User: A phenylalanine on a target helix sits amid the site this 82-residue minibinder faces. The target is an HTH luxR-type domain-containing protein from Burkholderiales.

Target: MRNGFTVTHLTSREQSCLNWAAHGKTSWEISIILGITERTINFHFQNAYAKLGVYSRQAAITLALQQRLISGDPTSELSRQRKPLPGPRPGPFRNPS

Starting binder: SEEEMEEITYGFIERFFEMVDAGASEEEIAEFFADFYERYPSPELYYLFASLLAFAFPDDPAKQRRAYNRFLRELARREAAR

Predicted complex (target, then binder):
């Protein structure tokens, strides 16, 4: 896309959504995992589709993996968040994290 | 930090959709964009804002252009007032 924007540059948000989708998660499931609305998740997918020049989620995942724009490892997002979790196996002692 | 900016940006996007659903005017949208740009200036925000307008008003490119141009004028107005 050449309307004053960088060509084929996925934001970290777009990458995260595609990584979870590559792991078989729906937009609804991703919204729960990331704690944001499904509408916002779908917004990120539409931007990724436009940047990749594709029209489907499966095509976006395949192309992003082939071009190494995503790792295919959605746990990289969870790994970044693990350290804030209170104590080992916090369970039902605390609010959801 | 990158993680803090992601959370701030998610909150901004969610508020934008709430404003649109509530019938926010093009002026209100432009002011909302300008407020965020002033607080977190970045060239990538021009793309984000255009993308939000395209997503919210996919069948109305004239409205997209009017809201985006109003945002640019509001930024210029604020810059001239400094």
């Amino acid at each position: 896309m050449r309307n004053g924007f960088t060509v084929t540059h996925l934001t970290s948000r777009e990458q995260s959504c595609l990584n979870w989708a590559a792991h078989g998660k729906t937009s609804w499931e991703i919204s729960i995992i990331l704690g944001i609305t499904e509408r916002t998740i779908n917004f990120h997918f539409q931007n990724a589709y436009a940047k990749l020049g594709v029209y489907s989620r499966q095509a976006a995942i395949t192309l992003a993996l082939q071009q190494r724009l995503i790792s295919g490892d959605p746990t990289s997002e969870l790994s970044r968040q693990r350290k804030p979790l209170p104590g080992p196996r916090p369970g039902p002692f605390r609010n959801p994290s | 930090s990158e993680e803090e900016m992601e959370e701030i940006t998610y909150g901004f996007i969610e508020r934008f959709f709430e404003m649109v659903d509530a019938g926010a005017s093009e002026e209100e949208i432009a002011e909302f964009f300008a407020d965020f740009y002033e607080r977190y200036p970045s060239p990538e925000l021009y793309y984000l804002f255009a993308s939000l307008l395209a997503f919210a008003f996919p069948d109305d490119p004239a409205k997209q252009r009017r809201a985006y141009n109003r945002f640019l004028r509001e930024l210029a107005r604020r810059e001239a007032a400094r």

How do they meet?

Expert: Binder helices 1 and 3 surround target Phe43, with polar contacts alongside. Every structure and binding outcome here is a prediction from a computed interface, not a measurement.

User: What does p.Glu14Asp/p.Glu44Ala do to the binder?

Expert: Binder Glu14, in helix 1, hydrogen-bonds to target Thr37 and Thr40; binder Glu44, in helix 3, has no steady partner. The mutant is predicted to be neutral and is set aside. The pose shifts, but aspartate keeps those bonds, suggesting either acid suits these threonines.

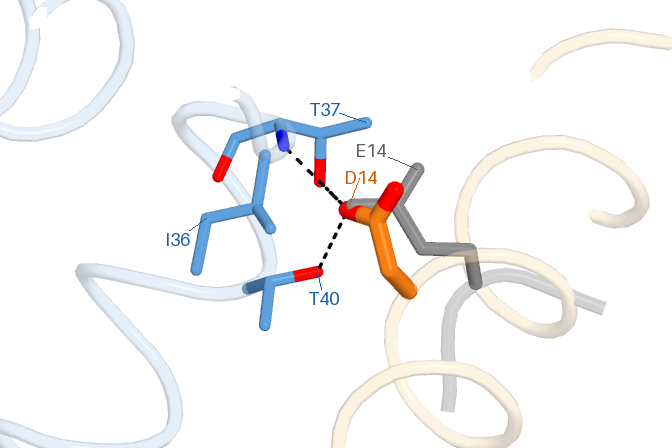
Binder p.Glu14Asp is shown with the old side chain gray, the new orange, and target Ile36, Thr37 and Thr40 blue. The close-ups each come from a single predicted structure, whose polar contacts are dashed; the text follows the consensus of the predictions, so the two can differ.

User: And p.Glu44Leu/p.Leu52Tyr?

Expert: Binder Leu52, in helix 3, rests against target Phe43. Predicted affinity falls, and no reliable pose emerges. Tyrosine may crowd the target ring, though the mutations are not separated.

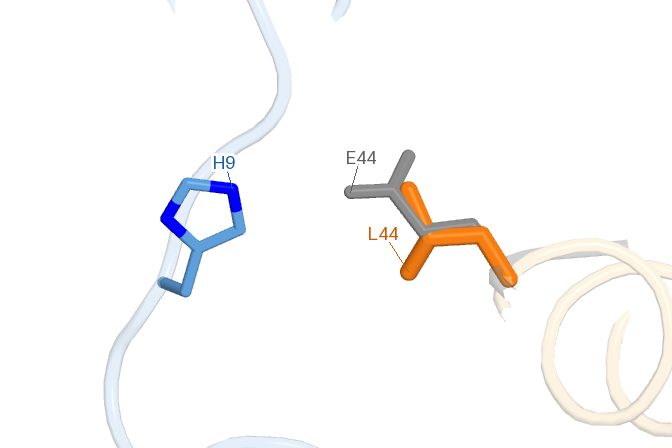
Binder p.Glu44Leu is overlaid on the earlier pose near target His9.

User: What about p.Tyr10Lys/p.Glu14Arg?

Expert: In helix 1, Tyr10 touches target Arg13 and His44, while Glu14 holds the target threonines. The pair is predicted to be deleterious, with uncertain placement. Positive charges probably suit this already basic surface poorly.

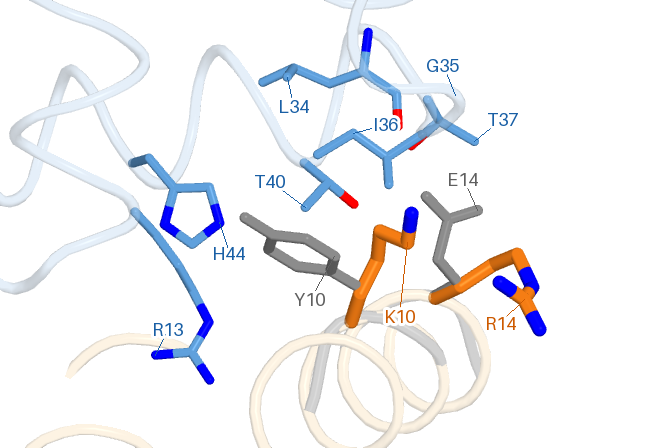
Binder p.Tyr10Lys/p.Glu14Arg is overlaid on the earlier pose beside target Arg13, Thr37, Thr40 and His44.

User: And p.Tyr10Thr/p.Phe55Ser?

Expert: This replaces binder Tyr10 and helix 3's Phe55, which lies against target Arg39, Asn42, Phe43 and Gln46. Predicted affinity rises sharply, making this the best design so far. In a shifted pose, Thr10 meets target Ile36 and Ser55 meets target Phe43. Shedding bulk may let the helices settle better, but neither mutation earns sole credit.

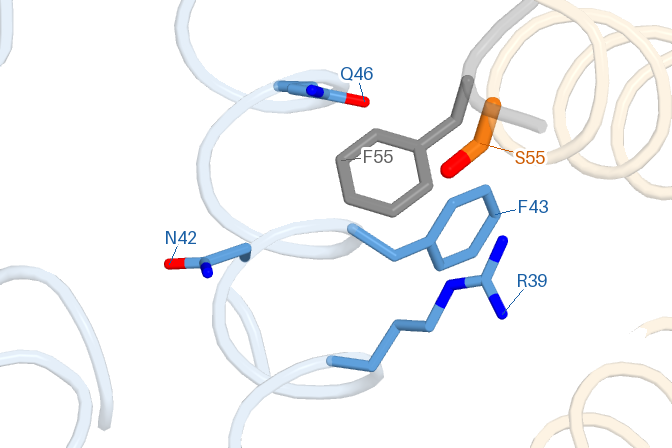
Binder p.Phe55Ser appears with target Arg39, Asn42, Phe43 and Gln46.

User: What does p.Glu6Ile/p.Gly11Ala do?

Expert: In helix 1, Glu6 touches target Ser12 and forms salt bridges with target Arg13 and Arg82; binder Gly11 has no steady contact. Predicted affinity rises, and both mutations carry forward. Ile6 lies against target Ser12 and Arg13, and binder Thr10 gains a hydrogen bond to that arginine. Binder Ala11 lacks a partner but might stabilize its helix.

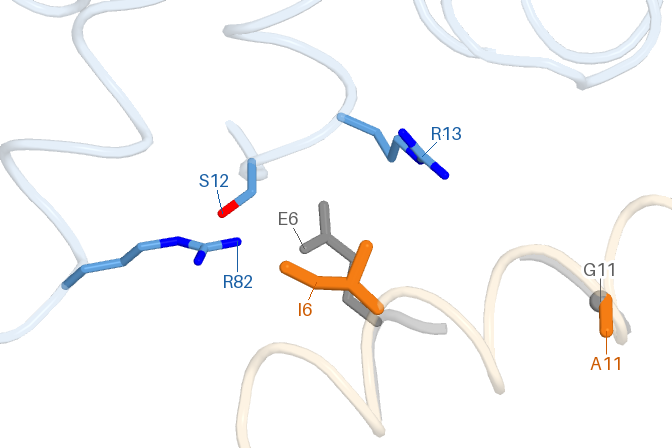
Binder p.Glu6Ile/p.Gly11Ala appears with target Ser12, Arg13 and Arg82.

User: And p.Thr10Asp?

Expert: Binder Thr10 contacts target Arg13 and Ile36. The mutation is predicted to be beneficial and joins the best design so far. Aspartate still touches target Ile36, forms a salt bridge with Arg13 and hydrogen-bonds to His44. A short acid apparently complements this basic patch.

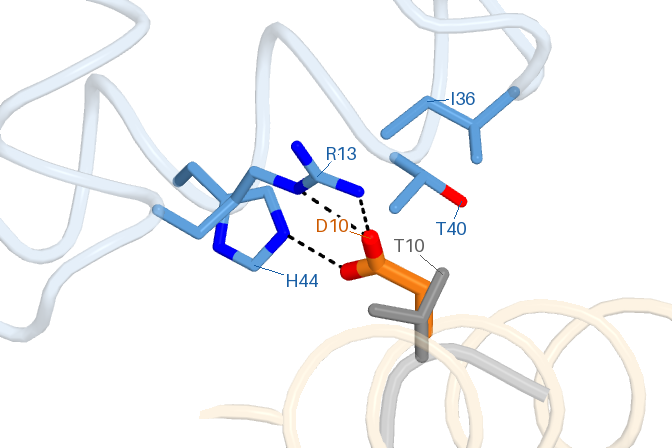
Binder p.Thr10Asp is drawn among target Arg13, Ile36, Thr40 and His44.

User: How does p.Ser51Arg compare?

Expert: Ser51, in binder helix 3, touches target Phe43 and hydrogen-bonds to target Asn47. Predicted affinity holds level, so serine stays. Arginine preserves both interactions in a shifted pose, and its length seems to add little.

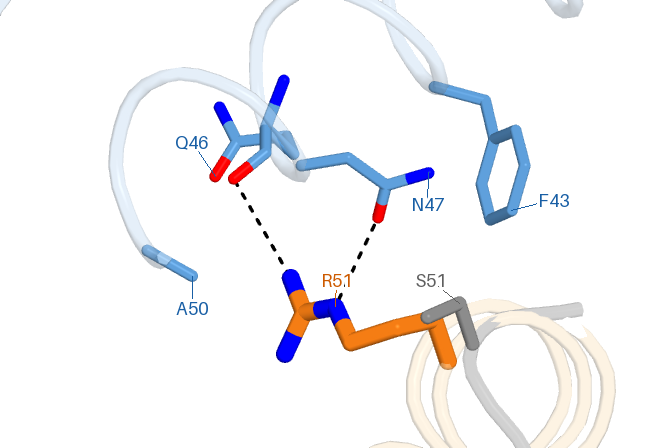
Binder p.Ser51Arg appears with target Phe43, Gln46, Asn47 and Ala50.

User: And p.Glu44Gln?

Expert: Binder Glu44 only grazes target His9. The change is predicted to be neutral and is not kept. Glutamine finds no steady partner, suggesting this charge matters little.

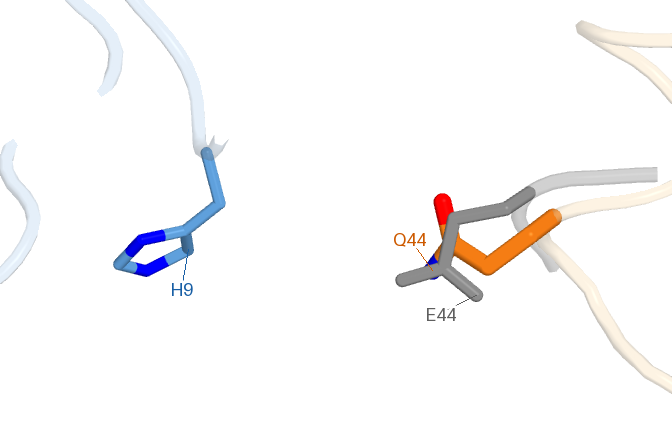
Binder p.Glu44Gln is drawn near target His9.

User: What about p.Glu3Asn/p.Glu44Ala?

Expert: Besides the peripheral Glu44, this replaces helix 1's Glu3, now salt-bridged to target Arg80. Predicted affinity is essentially unchanged. Neither replacement holds a target contact, so that bridge looks dispensable.

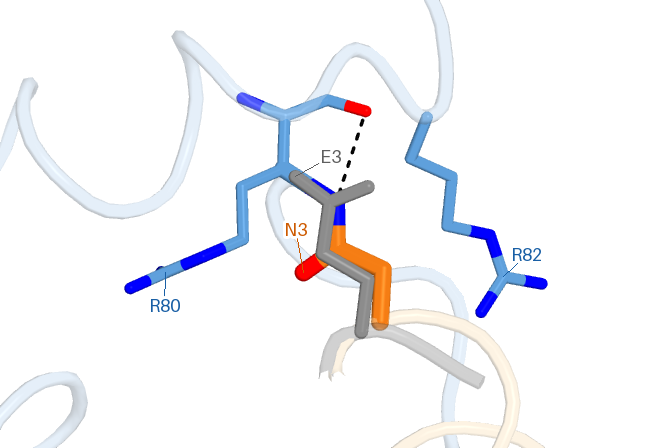
Binder p.Glu3Asn appears with target Arg80 and Arg82.

User: And p.Phe17Glu?

Expert: Phe17, in binder helix 1, leans on target Arg39 and Phe43. Predicted affinity falls steeply, leaving no dependable pose. Even with an arginine nearby, a carboxylate probably cannot replace the ring's broad nonpolar surface.

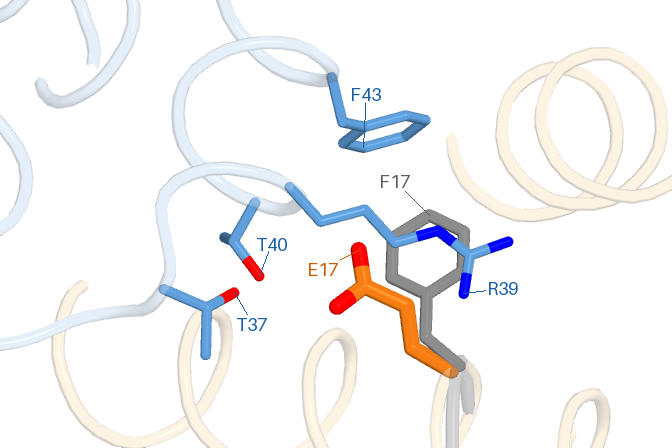
Binder p.Phe17Glu is overlaid on the earlier pose beside target Arg39 and Phe43.

User: How does p.Glu14Lys/p.Asp21Glu fare?

Expert: Binder Glu14 bonds to target Thr37 and Thr40, while Asp21, further along helix 1, pairs with target Arg39. This mutant is predicted to be deleterious. Lys14 merely touches target Thr37, and binder Glu21 loses the salt bridge. Lysine cannot accept hydrogen bonds as glutamate does, although either loss could contribute.

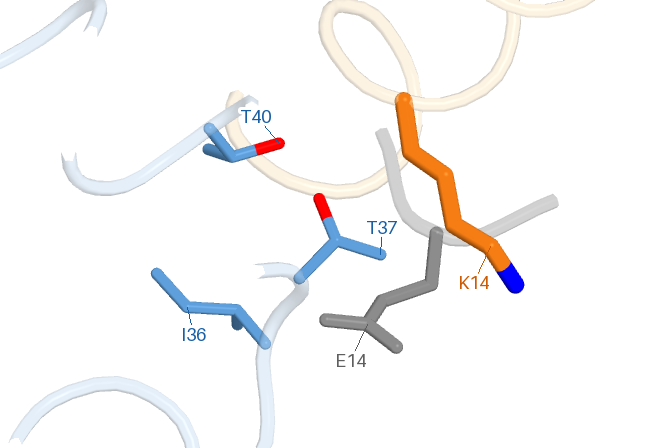
Binder p.Glu14Lys appears with target Ile36, Thr37 and Thr40.

User: And p.Ser55Ala?

Expert: Binder Ser55 sits against target Phe43. Predicted affinity stays about the same, and serine remains. Alanine touches the same ring, so the hydroxyl seems unnecessary.

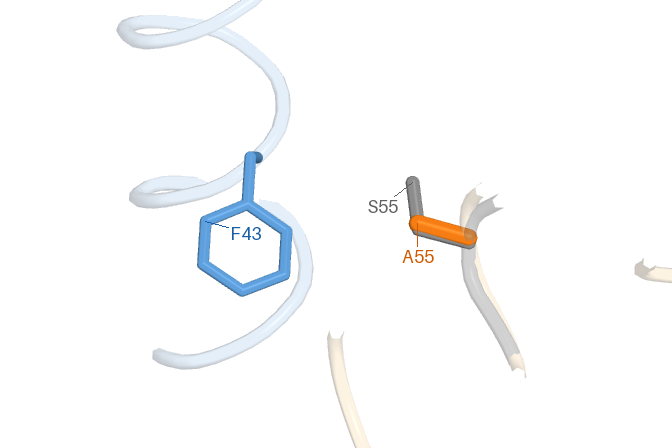
Binder p.Ser55Ala appears by target Phe43, with the old binder overlaid on the new pose.

User: What about p.Ser55Leu?

Expert: The same serine beside target Phe43 is replaced, and predicted affinity falls sharply. Leucine still reaches the ring, so the contacts alone explain little. Since alanine is tolerated, excess bulk is a plausible cause.

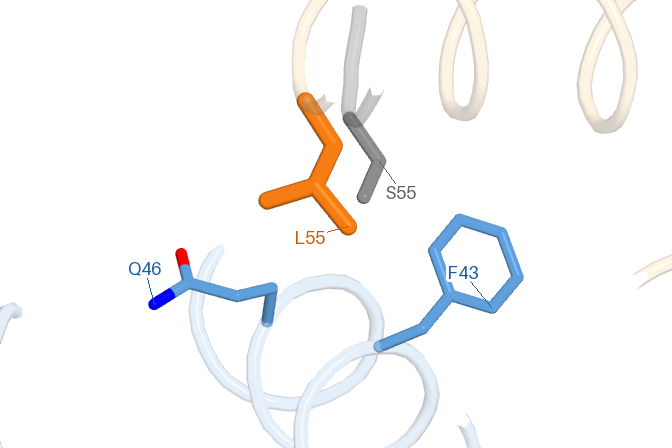
Binder p.Ser55Leu is drawn with target Phe43 and Gln46.

User: And p.Asp10Phe/p.Ser51Met?

Expert: Binder Asp10 bonds to target Arg13 and His44, and binder Ser51 to target Asn47. The combination is predicted to be strongly deleterious, and its placement is unresolved. Nonpolar replacements would forfeit those bonds, but their shares of the damage are unknown.

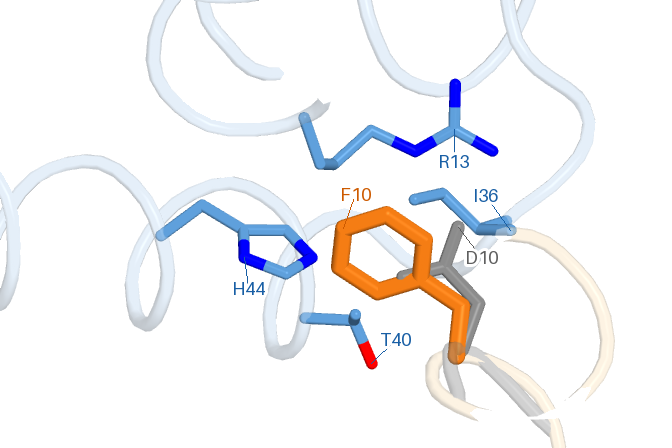
Binder p.Asp10Phe is overlaid on the earlier pose beside target Arg13, Ile36 and His44.

User: What does p.Glu44His/p.Ser55Val do?

Expert: The original residues brush target His9 and rest on target Phe43, respectively. Predicted affinity falls. Histidine has no steady partner, while valine keeps the ring contact. Valine's branched bulk is the likelier cause, given leucine's result and the tolerance of binder position 44 for glutamine and alanine.

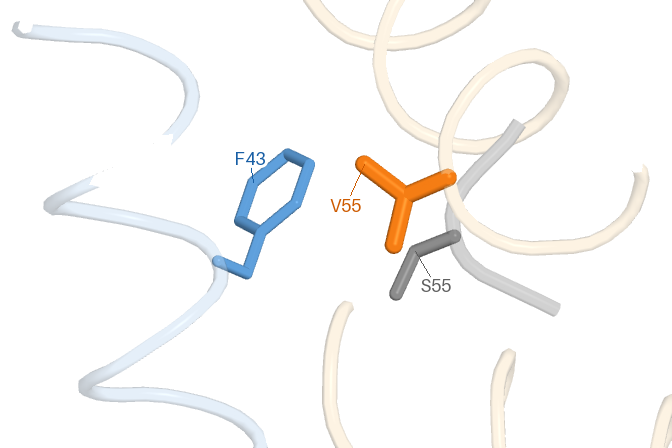
Binder p.Ser55Val appears beside target Phe43.

User: And p.Ile6Asp/p.Ala11Gly?

Expert: Binder Ile6 now touches target Ser12, while binder Ala11 has no partner. Together the mutations are predicted to be neutral. Aspartate hydrogen-bonds to target Ser12 and lies against Arg13, perhaps offsetting whatever is lost.

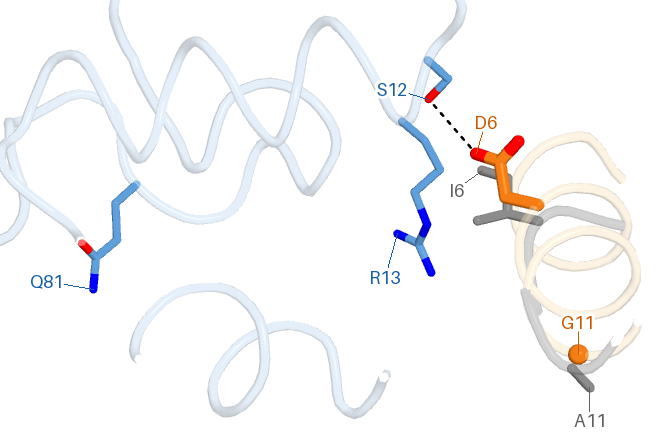
Binder p.Ile6Asp/p.Ala11Gly appears with target Ser12, Arg13 and Gln81.

User: How about p.Ile6Asp/p.Glu31Asp?

Expert: Binder Ile6 again starts against target Ser12; Glu31, in binder helix 2, lacks steady target contact. Predicted affinity hardly moves. Binder Asp6 makes the same contacts as in the previous mutant and Asp31 makes none, suggesting position 6 need not be hydrophobic.

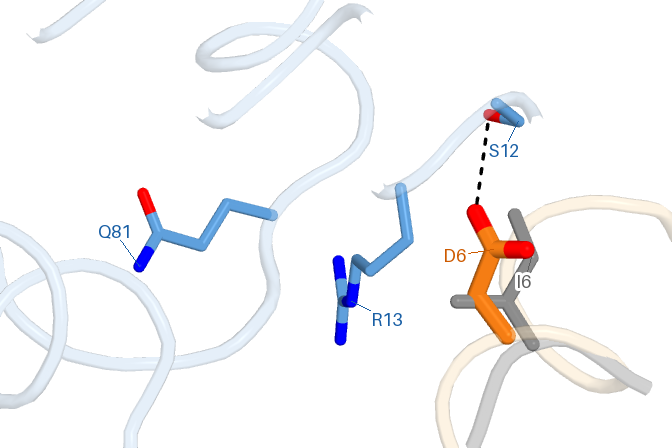
Binder p.Ile6Asp is drawn near target Ser12, Arg13 and Gln81.

User: And p.Phe17Leu/p.Gln64Arg?

Expert: Binder Phe17 spans target Arg39 and Phe43, whereas Gln64, in binder helix 4, has no steady partner. The mutant is predicted to be deleterious. The pose shifts, leucine reaches only target Arg39, and binder Arg64 makes no lasting contact. Losing the contact between rings probably matters most.

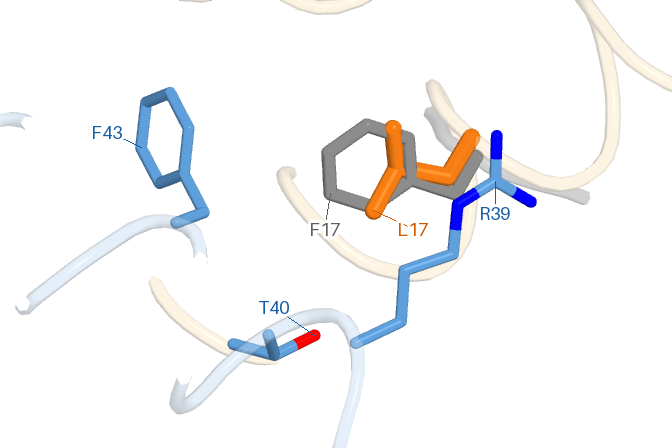
Binder p.Phe17Leu appears with target Arg39, Thr40 and Phe43.

User: What about p.Ile6Gln/p.Ile13Val?

Expert: In helix 1, Ile6 touches target Ser12, and Ile13 nestles against target Thr40 and Phe43. Predicted affinity falls a long way. Both replacements keep those partners, and glutamine adds a bond to target Arg13's backbone, so the contacts do not explain it. The shorter valine may fit less snugly, but its effect is not isolated.

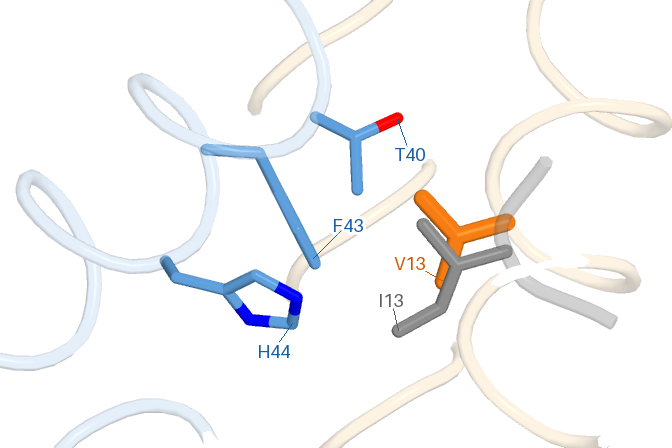
Binder p.Ile13Val is drawn with target Thr40, Phe43 and His44.

User: Which design comes out best overall?

Expert: The one carrying p.Glu6Ile/p.Tyr10Asp/p.Gly11Ala/p.Phe55Ser, which has a confidently modelled interface and predicted affinity far above the start.

Final binder: SEEEMIEITDAFIERFFEMVDAGASEEEIAEFFADFYERYPSPELYYLFASLLASAFPDDPAKQRRAYNRFLRELARREAAR

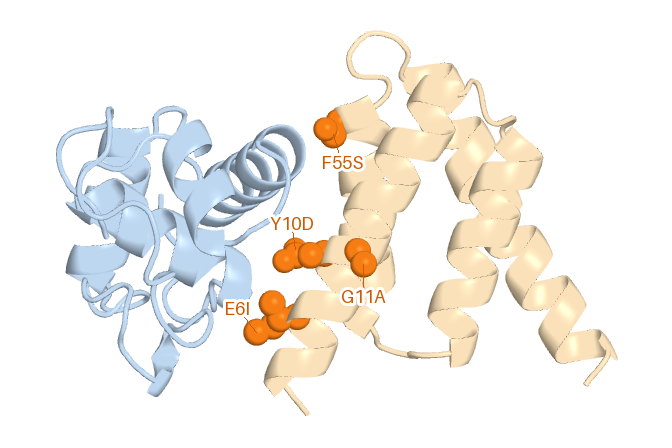
The final complex shows the target in pale blue and the binder in pale orange, with side chains changed from the start as orange spheres.

User: What does this target want from a binder?

Expert: The predictions favor a nonpolar cradle for target Phe43, built from binder Ile13, Phe17, Leu48 and Leu52, with a small serine or alanine at position 55. Alongside it they favor acids on helix 1: Asp10 for target Arg13 and His44, glutamate or aspartate at 14 for target Thr37 and Thr40, and possibly Asp21 for target Arg39. At binder position 51, either serine or arginine supplies a hydrogen bond to target Asn47, while binder positions 3, 6 and 44 allow some variety.

The clearest things to avoid in the binder are leucine at 55 and glutamate at 17. Paired mutations also argue, less certainly, against positive charges at 10 and 14, aromatic rings at 10, tyrosine at 52, and smaller side chains at 13 or 17.